Client: My target is a DUF115 domain-containing protein from Bacteroides: MKNYIKQTIFLLLYICNLLSKGGFCGRYSYKKRYSGSMVILANGPSLKEVLPEIGVKKEFDNVEFTVMNFFAFDSAFLRIRPRFYCLADPMYIRADSRYEEVKKLFLFLQEKVDWDMNLYIPKGFGKKNFLRYSSLTNPYIHIVTVNATIYEGFECWRHWLYKKNLAMPLISTVAQLGIYVAINSGFQNVSLYGVEHNMICSLFVNSENQLCNRMEHFYDHSVVLKPIIKADTNEQFKITDYLTEMGALFRGHDLLANYAKLLDVRVTNCTTVSMIDSYDRI

My starting design is a 66-residue minibinder: DSIFKSSLRRLNGESFFDYMRYAGDDDDDDSSGSSYSYDYEELLAPYSPGVLRFFRFLFRLLDELD

Predicted starting complex, target first:
């Protein structure tokens, strides 16, 4: 009884949200146009050990690559020439504390990308707004919007809406956007690298009841401790807030894994040490 | 009503990692930084007052079910 009530509330939220934002859109800019294998390179620390093997190991032959966020600053970017680039953070359409890094990123993409590359952003950014903010005019960069309207309710509705590009699970990290795009683009195999999702292992609460992230100095074991705050209010990020959001993050991976199975898409988490338990392992 | 704002942001697919930062990292230029009071008006803009009241009701029901 409670589960059906909860699922019905999710459906009502979705319908009202969709209708408030212009209703159905069957015309999404991406379609199933690919086959074969996709390699998703997220930004976890293990990625630095994977990048030298690209172009050497056979598993990276004849695959497409998805990269995200500030990957373009890595020297491997121009070598790999990834066809897929994902951005989901509001910092890419609004000024925040990392404004200068974002500006550098857009200038670099504008100047250096000379291969056809799809740049995926949430539909809610607005393509015109994004182009104005980023000043991107590079003819090789193709802006593709993804309908990020959330639906996590009834399974049959959920999968139908995902397949139609009408909904997705909550995207707590841009890696989840990349996985959704890869599944809907037609790839049969999707391999994930650099998705540790292990920040929970370094959290603690200090004597002032502030949630902190422990950073160790490797040469003296000193720890740089900064409280975690909410960017919009500067309020403390409580442990209950963190656990709630991380639970939603890992549930989003479970929903993507179930969706991939429906479409016979094999998603493999190739990250050596990862907190994600939703996908196949190597 | 920070709970409603938080629930509405989540409904709109905003990640908590977008809102998480370390204290002291952004103390230099708030005019170019993250002004989420301005963002909240943008968040509300697609919704009619009736839809917003319905969302408040549904969010409250979800909270009571937990």
């Amino acid at each position: 009884m409670k589960n059906y009530i909860k699922q019905t509330i999710f459906l009502l939220l979705y319908i009202c949200n969709l209708l408030s934002k212009g209703g159905f859109c069957g015309r999404y800019s991406y379609k199933k146009r690919y086959s074969g294998s996709m390699v998703i390179l997220a930004n976890g620390p293990s990625l630095k050990e994977v990048l030298p093997e690209i172009g050497v190991k056979k598993e990276f032959d004849n695959v497409e690559f998805t990269v995200m966020n500030f990957f373009a600053f890595d020297s491997a970017f121009l070598r790999i020439r990834p066809r897929f680039y994902c951005l989901a953070d509001p910092m890419y359409i609004r000024a925040d504390s990392r404004y200068e890094e974002v500006k550098k990123l857009f200038l670099f993409l504008q100047e250096k990308v000379d291969w056809d590359m799809n740049l995926y952003i949430p539909k809610g950014f607005g393509k015109k707004n994004f182009l104005r903010y980023s000043s991107l005019t590079n003819p090789y960069i193709h802006i593709v919007t993804v309908n990020a309207t959330i639906y996590e309710g009834f399974e049959c509705w959920r999968h139908w809406l995902y397949k139609k590009n009408l909904a997705m699970p909550l995207i707590s990290t841009v890696a989840q956007l990349g996985i959704y795009v890869a599944i809907n683009s037609g790839f049969q195999n999707v391999s994930l690298y650099g998705v540790e999702h292990n920040m929970i292992c370094s959290l603690f609460v200090n004597s002032e009841n502030q949630l902190c992230n422990r950073m160790e100095h490797f040469y003296d074991h000193s720890v740089v401790l900064k409280p975690i705050i909410k960017a919009d209010t500067n309020e403390q990020f409580k442990i209950t807030d963190y656990l709630t959001e991380m639970g939603a993050l890992f549930r989003g991976h479970d929903l993507l894994a179930n969706y991939a199975k429906l479409l016979d898409v094999r998603v493999t988490n190739c990250t050596t040490v990862s907190m994600i338990d939703s996908y196949d392992r190597i | 009503d920070s709970i409603f704002k938080s629930s509405l942001r989540r409904l709109n697919g905003e990640s908590f990692f977008d809102y998480m930062r370390y204290a002291g990292d952004d103390d230099d230029d708030d005019s170019s930084g993250s002004s989420y009071s301005y963002d909240y008006e943008e968040l509300l803009a697609p919704y009619s007052p009736g839809v917003l009241r319905f969302f408040r009701f549904l969010f409250r029901l979800l909270d009571e079910l937990d």

How does it sit?

Consultant: The binder's third helix lies along the target's N-terminal helix. Its short strand, around Met20 to Tyr22, pairs with the target strand containing Ile229. The preceding binder loop meets target Phe237 and Glu245, and salt bridges surround these patches. All structures and binding outcomes here are computed predictions, not measurements.

Client: Binder Arg10 touches target Leu170 and pairs with Glu245, while binder Met20 rests against target Met199, Ile228 and Phe237. Could you tell me whether Arg10His/Met20Ser improves affinity?

Consultant: No, predicted affinity drops sharply, and no reliable binding arrangement emerges. Losing a salt bridge and hydrophobic packing could both contribute.

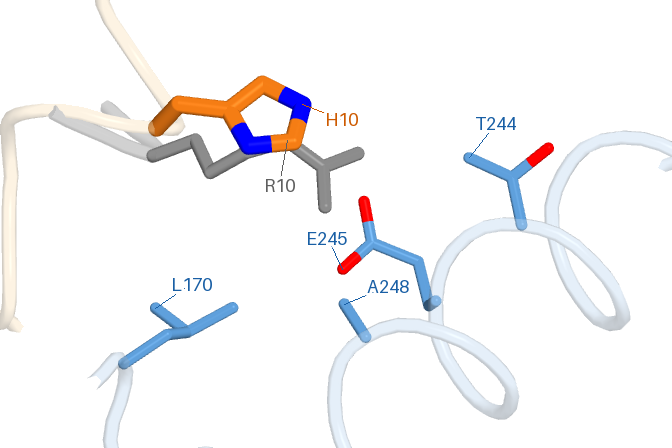
Arg10His overlaid on the earlier pose, with the old side chain gray, the new one orange, and target residues including Leu170 and Glu245 blue. In every panel, a dashed line is a polar contact in that particular model; some don't hold up in repeat predictions, and the text doesn't count them.

Client: Binder Ser34 grazes target Asp96 and Ala231; binder Phe55 covers target Leu13, Cys16 and Asn17. Tell me whether Ser34Lys/Phe55Val affects binding.

Consultant: It seems to: modelled binding weakens greatly, and the mutant's position is uncertain. Valine may be too small to cover that patch, though the lysine could also matter.

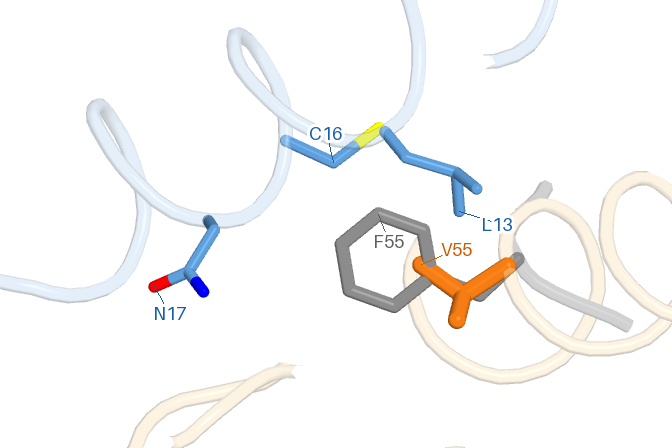
Phe55Val beside target Leu13, Cys16 and Asn17.

Client: Binder Met20 occupies its hydrophobic patch, and binder Asp39 pairs with target Arg94. How would binding shift with Met20Phe/Asp39Ser?

Consultant: Predicted strength would probably not shift, although the binder moves. Phe20 meets the same partners as methionine, while Ser39 only brushes target Arg94. New contacts, including a backbone hydrogen bond from binder Ser37 to that arginine, may offset the lost salt bridge. The starting design remains the running best.

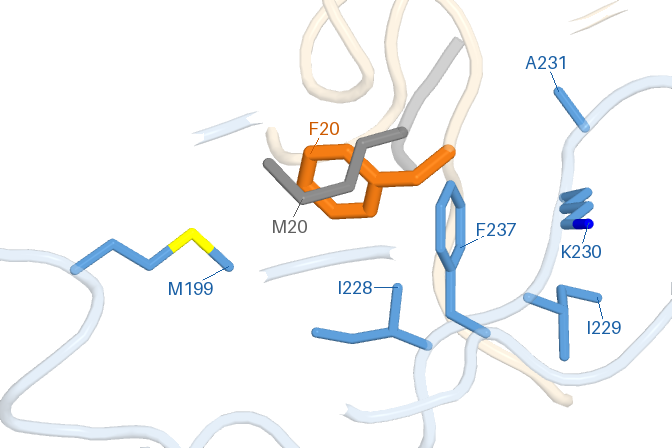
Met20Phe among target Met199, Ile228 and Phe237.

Client: Binder Ser15 hydrogen-bonds to target Ser172's backbone, binder Ser32 skims target Ala95 and Asp96, and binder Leu58 contacts target Ile9, Leu12 and Leu13. Assess whether Ser15Leu/Ser32Leu/Leu58Lys is likely to gain or lose affinity.

Consultant: It is predicted to lose a great deal, with no dependable placement. Putting a charge against hydrophobic residues and removing a hydrogen bond are both plausible causes.

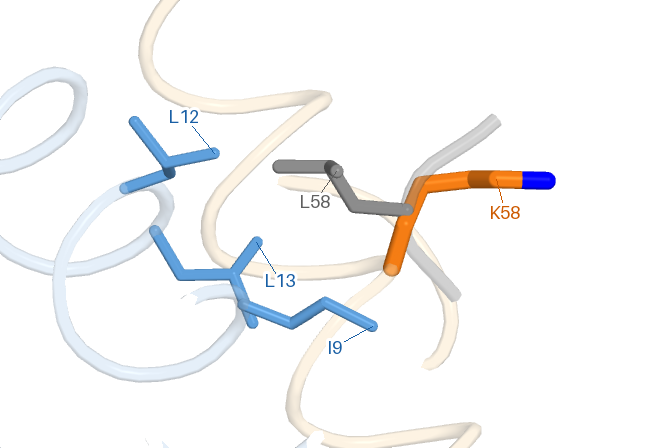
Leu58Lys overlaid on the earlier pose, with target Ile9, Leu12 and Leu13.

Client: Binder Ala23 makes a backbone hydrogen bond with target Pro227; binder Leu65 touches target Lys2, Ile5 and Lys6. Does Ala23Tyr/Leu65Trp improve affinity?

Consultant: No, expected affinity falls steeply, and the complex is poorly defined. Either bulky ring might crowd its site.

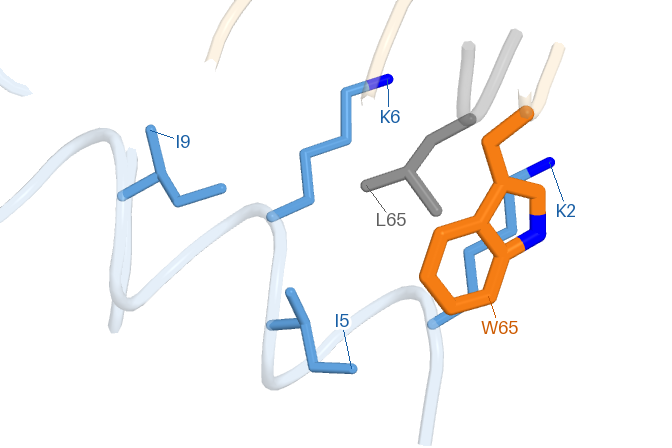
Leu65Trp near target Lys2, Ile5, Lys6 and Ile9.

Client: Binder Phe17 sits against target Thr173, Met246 and Leu249, while binder Ser32 hardly reaches the target. Does Phe17Leu/Ser32Phe affect binding?

Consultant: It doesn't appear to in the predictions, so neither mutation is kept. Of those partners, Leu17 retains only Leu249. Binder Phe32 reaches target Met199 and binder Tyr38 meets target Pro90, perhaps compensating.

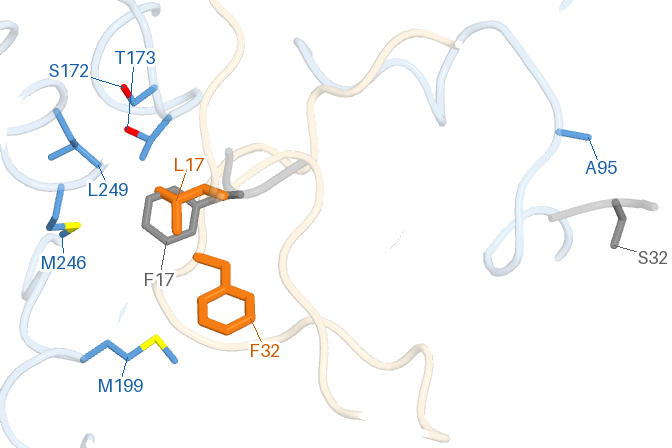
Phe17Leu/Ser32Phe with target Thr173, Met199, Met246 and Leu249.

Client: Binder Glu14 has no consistent partner, and binder Phe16 lies against target Phe237, Tyr242 and Glu245. How would binding shift with Glu14Arg/Phe16Asp?

Consultant: It is predicted to strengthen, making this mutant the running best. Asp16 still touches target Phe237, and its backbone hydrogen-bonds to target Glu245. Binder Ser15 also gains a hydrogen bond to Glu245, and binder Phe17 now touches both target residues. A better-seated loop may be responsible. Charge doesn't readily explain it, since Arg14 lies near target Arg94 and Asp16 near Glu245.

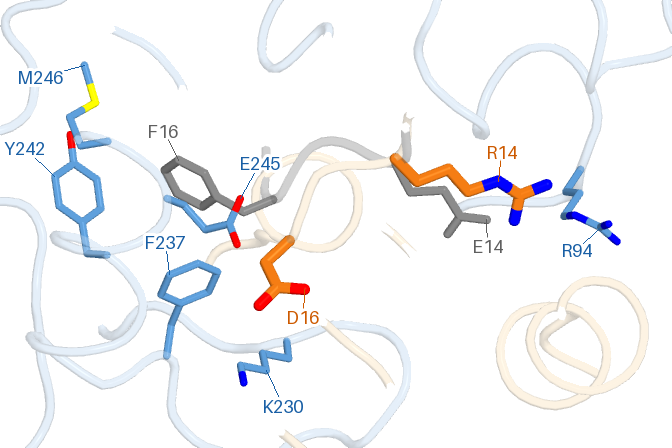
Glu14Arg/Phe16Asp with target Arg94, Phe237, Tyr242 and Glu245.

Client: Binder Arg9 pairs with target Asp232. Binder Leu11 and Tyr47 both touch and hydrogen-bond to target Asn17, also contacting target Leu13 and Ser20 respectively. Is Arg9Tyr/Leu11Phe/Tyr47Ser likely to gain or lose affinity?

Consultant: Likely to lose heavily, by the predictions, which give no trustworthy arrangement. Removing the salt bridge and disturbing the fit around Asn17 could each be costly.

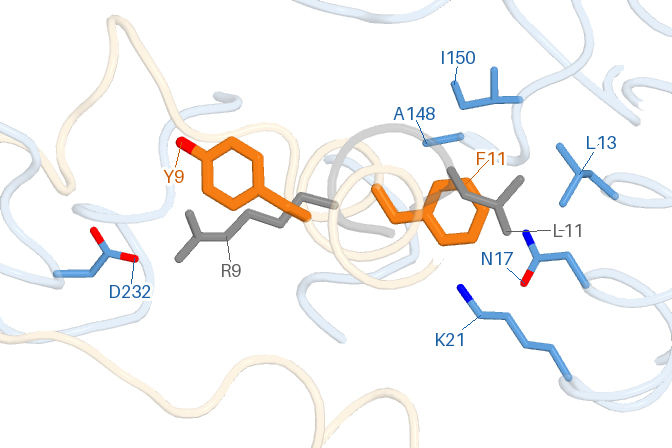
Arg9Tyr/Leu11Phe overlaid on the earlier pose, with target Leu13, Asn17 and Asp232.

Client: Binder Lys5 also pairs with target Asp232, while binder Met20 and Leu58 fill their hydrophobic sites. Would Lys5Tyr/Met20Asp/Leu58Met improve affinity?

Consultant: No, computed affinity drops greatly, and the binder shifts. Tyr5 has no stable partner, and Met58 loses target Leu12. Asp20 leaves the hydrophobic patch to hydrogen-bond with target Thr173 and the Val174 backbone, suggesting that a carboxylate suits the original site poorly.

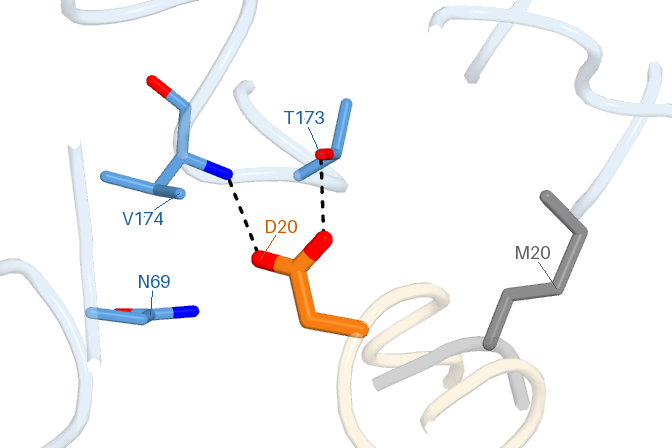
Met20Asp with target Asn69, Thr173 and Val174, the old binder overlaid on the new pose.

Client: Binder Ala23 adjoins target Pro227, and binder Leu58 spans target Ile9, Leu12 and Leu13. Tell me whether Ala23Ile/Leu58Val affects binding.

Consultant: It seems to: predicted binding weakens. Ile23 keeps the backbone bond and adds target Ile229, but Val58 misses target Leu12, and binder Leu65 loses target Lys2. Looser helix packing may outweigh the added contact.

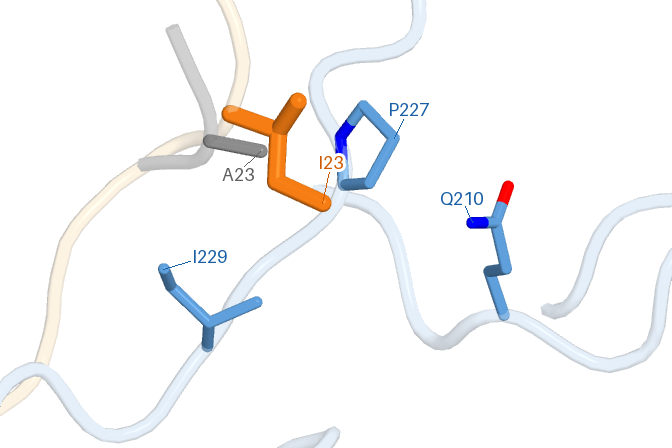
Ala23Ile beside target Gln210, Pro227 and Ile229.

Client: Binder Leu11 touches target Leu13 and Asn17. Binder Arg21 forms a salt bridge with target Asp96 and a backbone bond with Ile229. How would binding shift with Leu11Tyr/Arg21His?

Consultant: Modelled binding would likely weaken severely, with no clear placement. Tyrosine may be too bulky, and the shorter, mostly neutral histidine is unlikely to preserve the salt bridge.

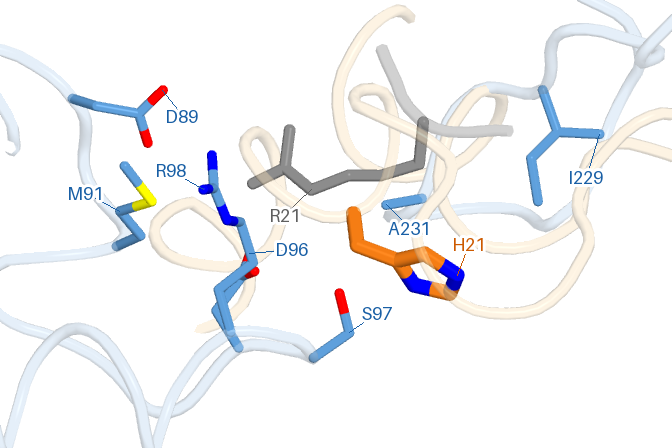
Arg21His overlaid on the earlier pose, with target Asp96, Ile229 and Ala231.

Client: Binder Ile3 makes no lasting contact, binder Asp39 pairs with target Arg94, and binder Leu61 touches target Ile9. Assess whether Ile3Glu/Asp39Ser/Leu61Arg gains or loses affinity.

Consultant: A large loss is expected, and the mutant cannot be placed reliably. Asp39Ser is tolerated alongside Met20Phe, so suspicion falls more on the charges replacing hydrophobic residues, though the backgrounds differ.

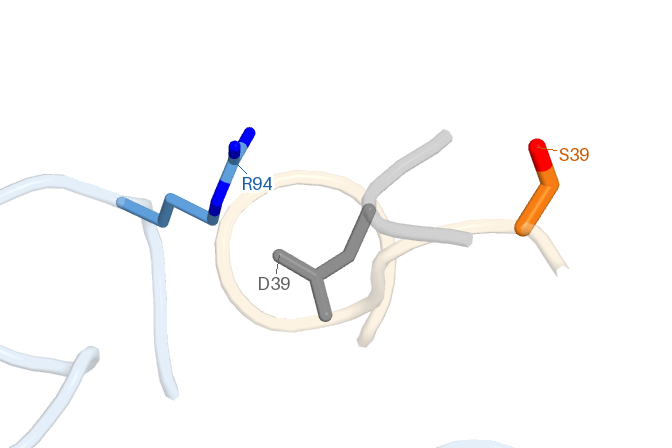
Asp39Ser overlaid on the earlier pose, with target Arg94.

Client: Binder Tyr19 shares a backbone bond with target Ala231, next to binder Met20 in its patch. Binder Leu62 contacts target Lys6, Ile9 and Phe10. Does Tyr19Asp/Met20Val/Leu62Lys improve affinity?

Consultant: No, predicted affinity falls sharply, leaving no credible complex. Valine may underfill the patch, while Asp19 could repel target Asp232 and Lys62 could repel target Lys6.

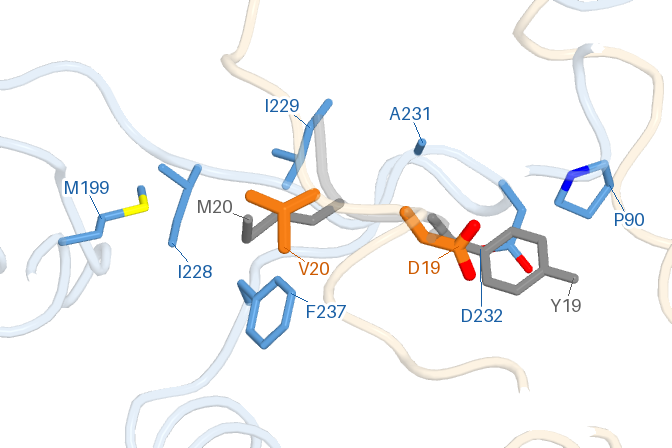
Tyr19Asp/Met20Val with target Met199, Ile228, Ala231, Asp232 and Phe237.

Client: Binder Leu11 and Leu58 both touch target Leu13, and binder Glu42 pairs with target Arg94. Does Leu11Asn/Glu42Tyr/Leu58Met affect binding?

Consultant: It seems to: computed binding is far weaker, and its geometry is unresolved. Reduced hydrophobic packing and a missing salt bridge may both contribute.

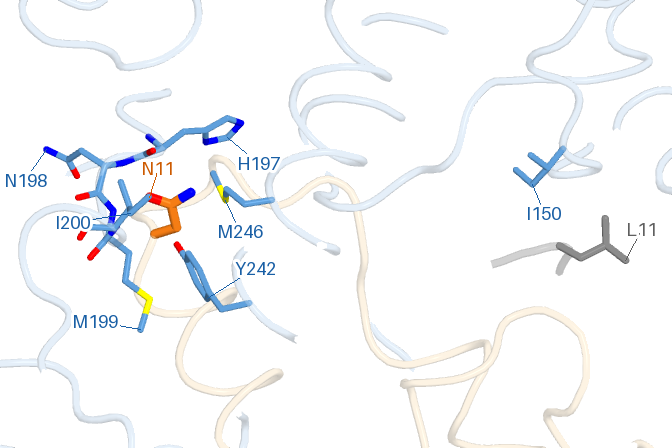
Leu11Asn overlaid on the earlier pose, with target Ile150, Met199, Tyr242 and Met246.

Client: Binder Arg14 sits near target Arg94, and binder Phe17 touches target Phe237, Tyr242, Glu245, Met246 and Leu249. Binder Asp27 has no regular partner. How would binding shift with Arg14Leu/Phe17Leu/Asp27Val?

Consultant: Predicted binding would probably strengthen, and this mutant becomes the running best. Leu14 rests on target Pro90, Leu17 keeps target Tyr242, Glu245 and Met246, and Val27 has no steady partner. Binder Asp16 trades its backbone bond to Glu245 for a salt bridge with target Lys230. Replacing repulsion with packing at position 14 is a plausible reason, but no mutant isolates it.

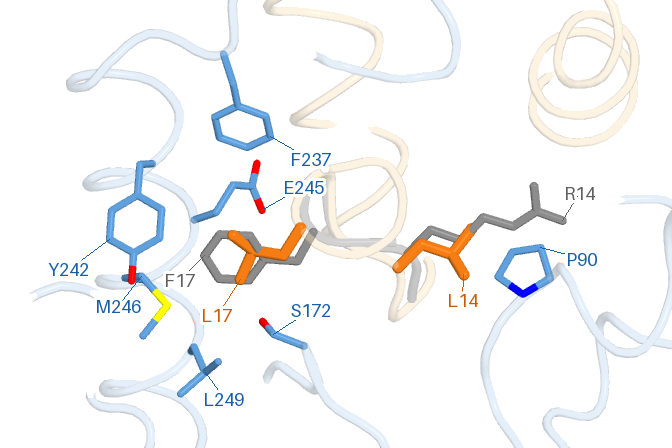
Arg14Leu/Phe17Leu with target Pro90, Tyr242, Glu245 and Met246.

Client: Which design is best overall?

Consultant: The one carrying Glu14Leu/Phe16Asp/Phe17Leu/Asp27Val, which is predicted to bind far better than the start: DSIFKSSLRRLNGLSDLDYMRYAGDDVDDDSSGSSYSYDYEELLAPYSPGVLRFFRFLFRLLDELD

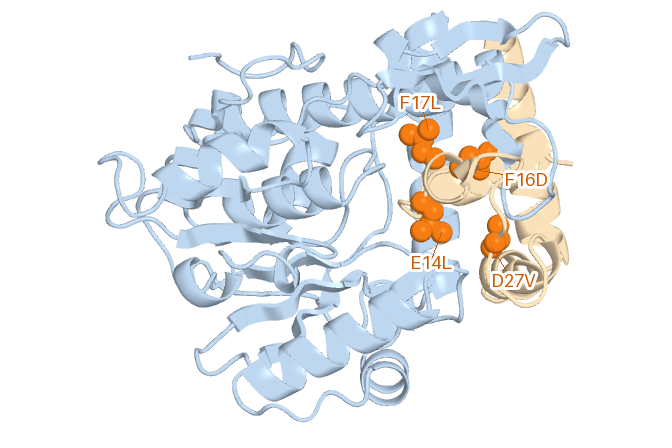
The final complex, with the target pale blue, the binder pale orange, and side chains that differ from the start as orange spheres.

Client: What does this target want from a binder?

Consultant: The predictions favor a hydrophobic face against the target's N-terminal helix, supplied by binder Leu11, Phe55, Leu58, Leu61, Leu62 and Leu65. They also favor backbone pairing through binder residues 19, 21 and 23, with a large nonpolar side chain, methionine or perhaps phenylalanine, at 20. Around these, positive binder residues 5, 9, 10 and 21 meet target carboxylates, while binder Asp39 and Glu42 meet target Arg94.

Both gains involve the binder loop at 14 to 17, where the favored combination is leucine at 14 and 17, serine at 15 and aspartate at 16. Because mutations come in groups, individual preferences remain inferences. Still, the predictions argue against charging or shrinking the hydrophobic side chains at binder position 20 and along the third helix, and against replacing Leu11 with an aromatic or polar residue.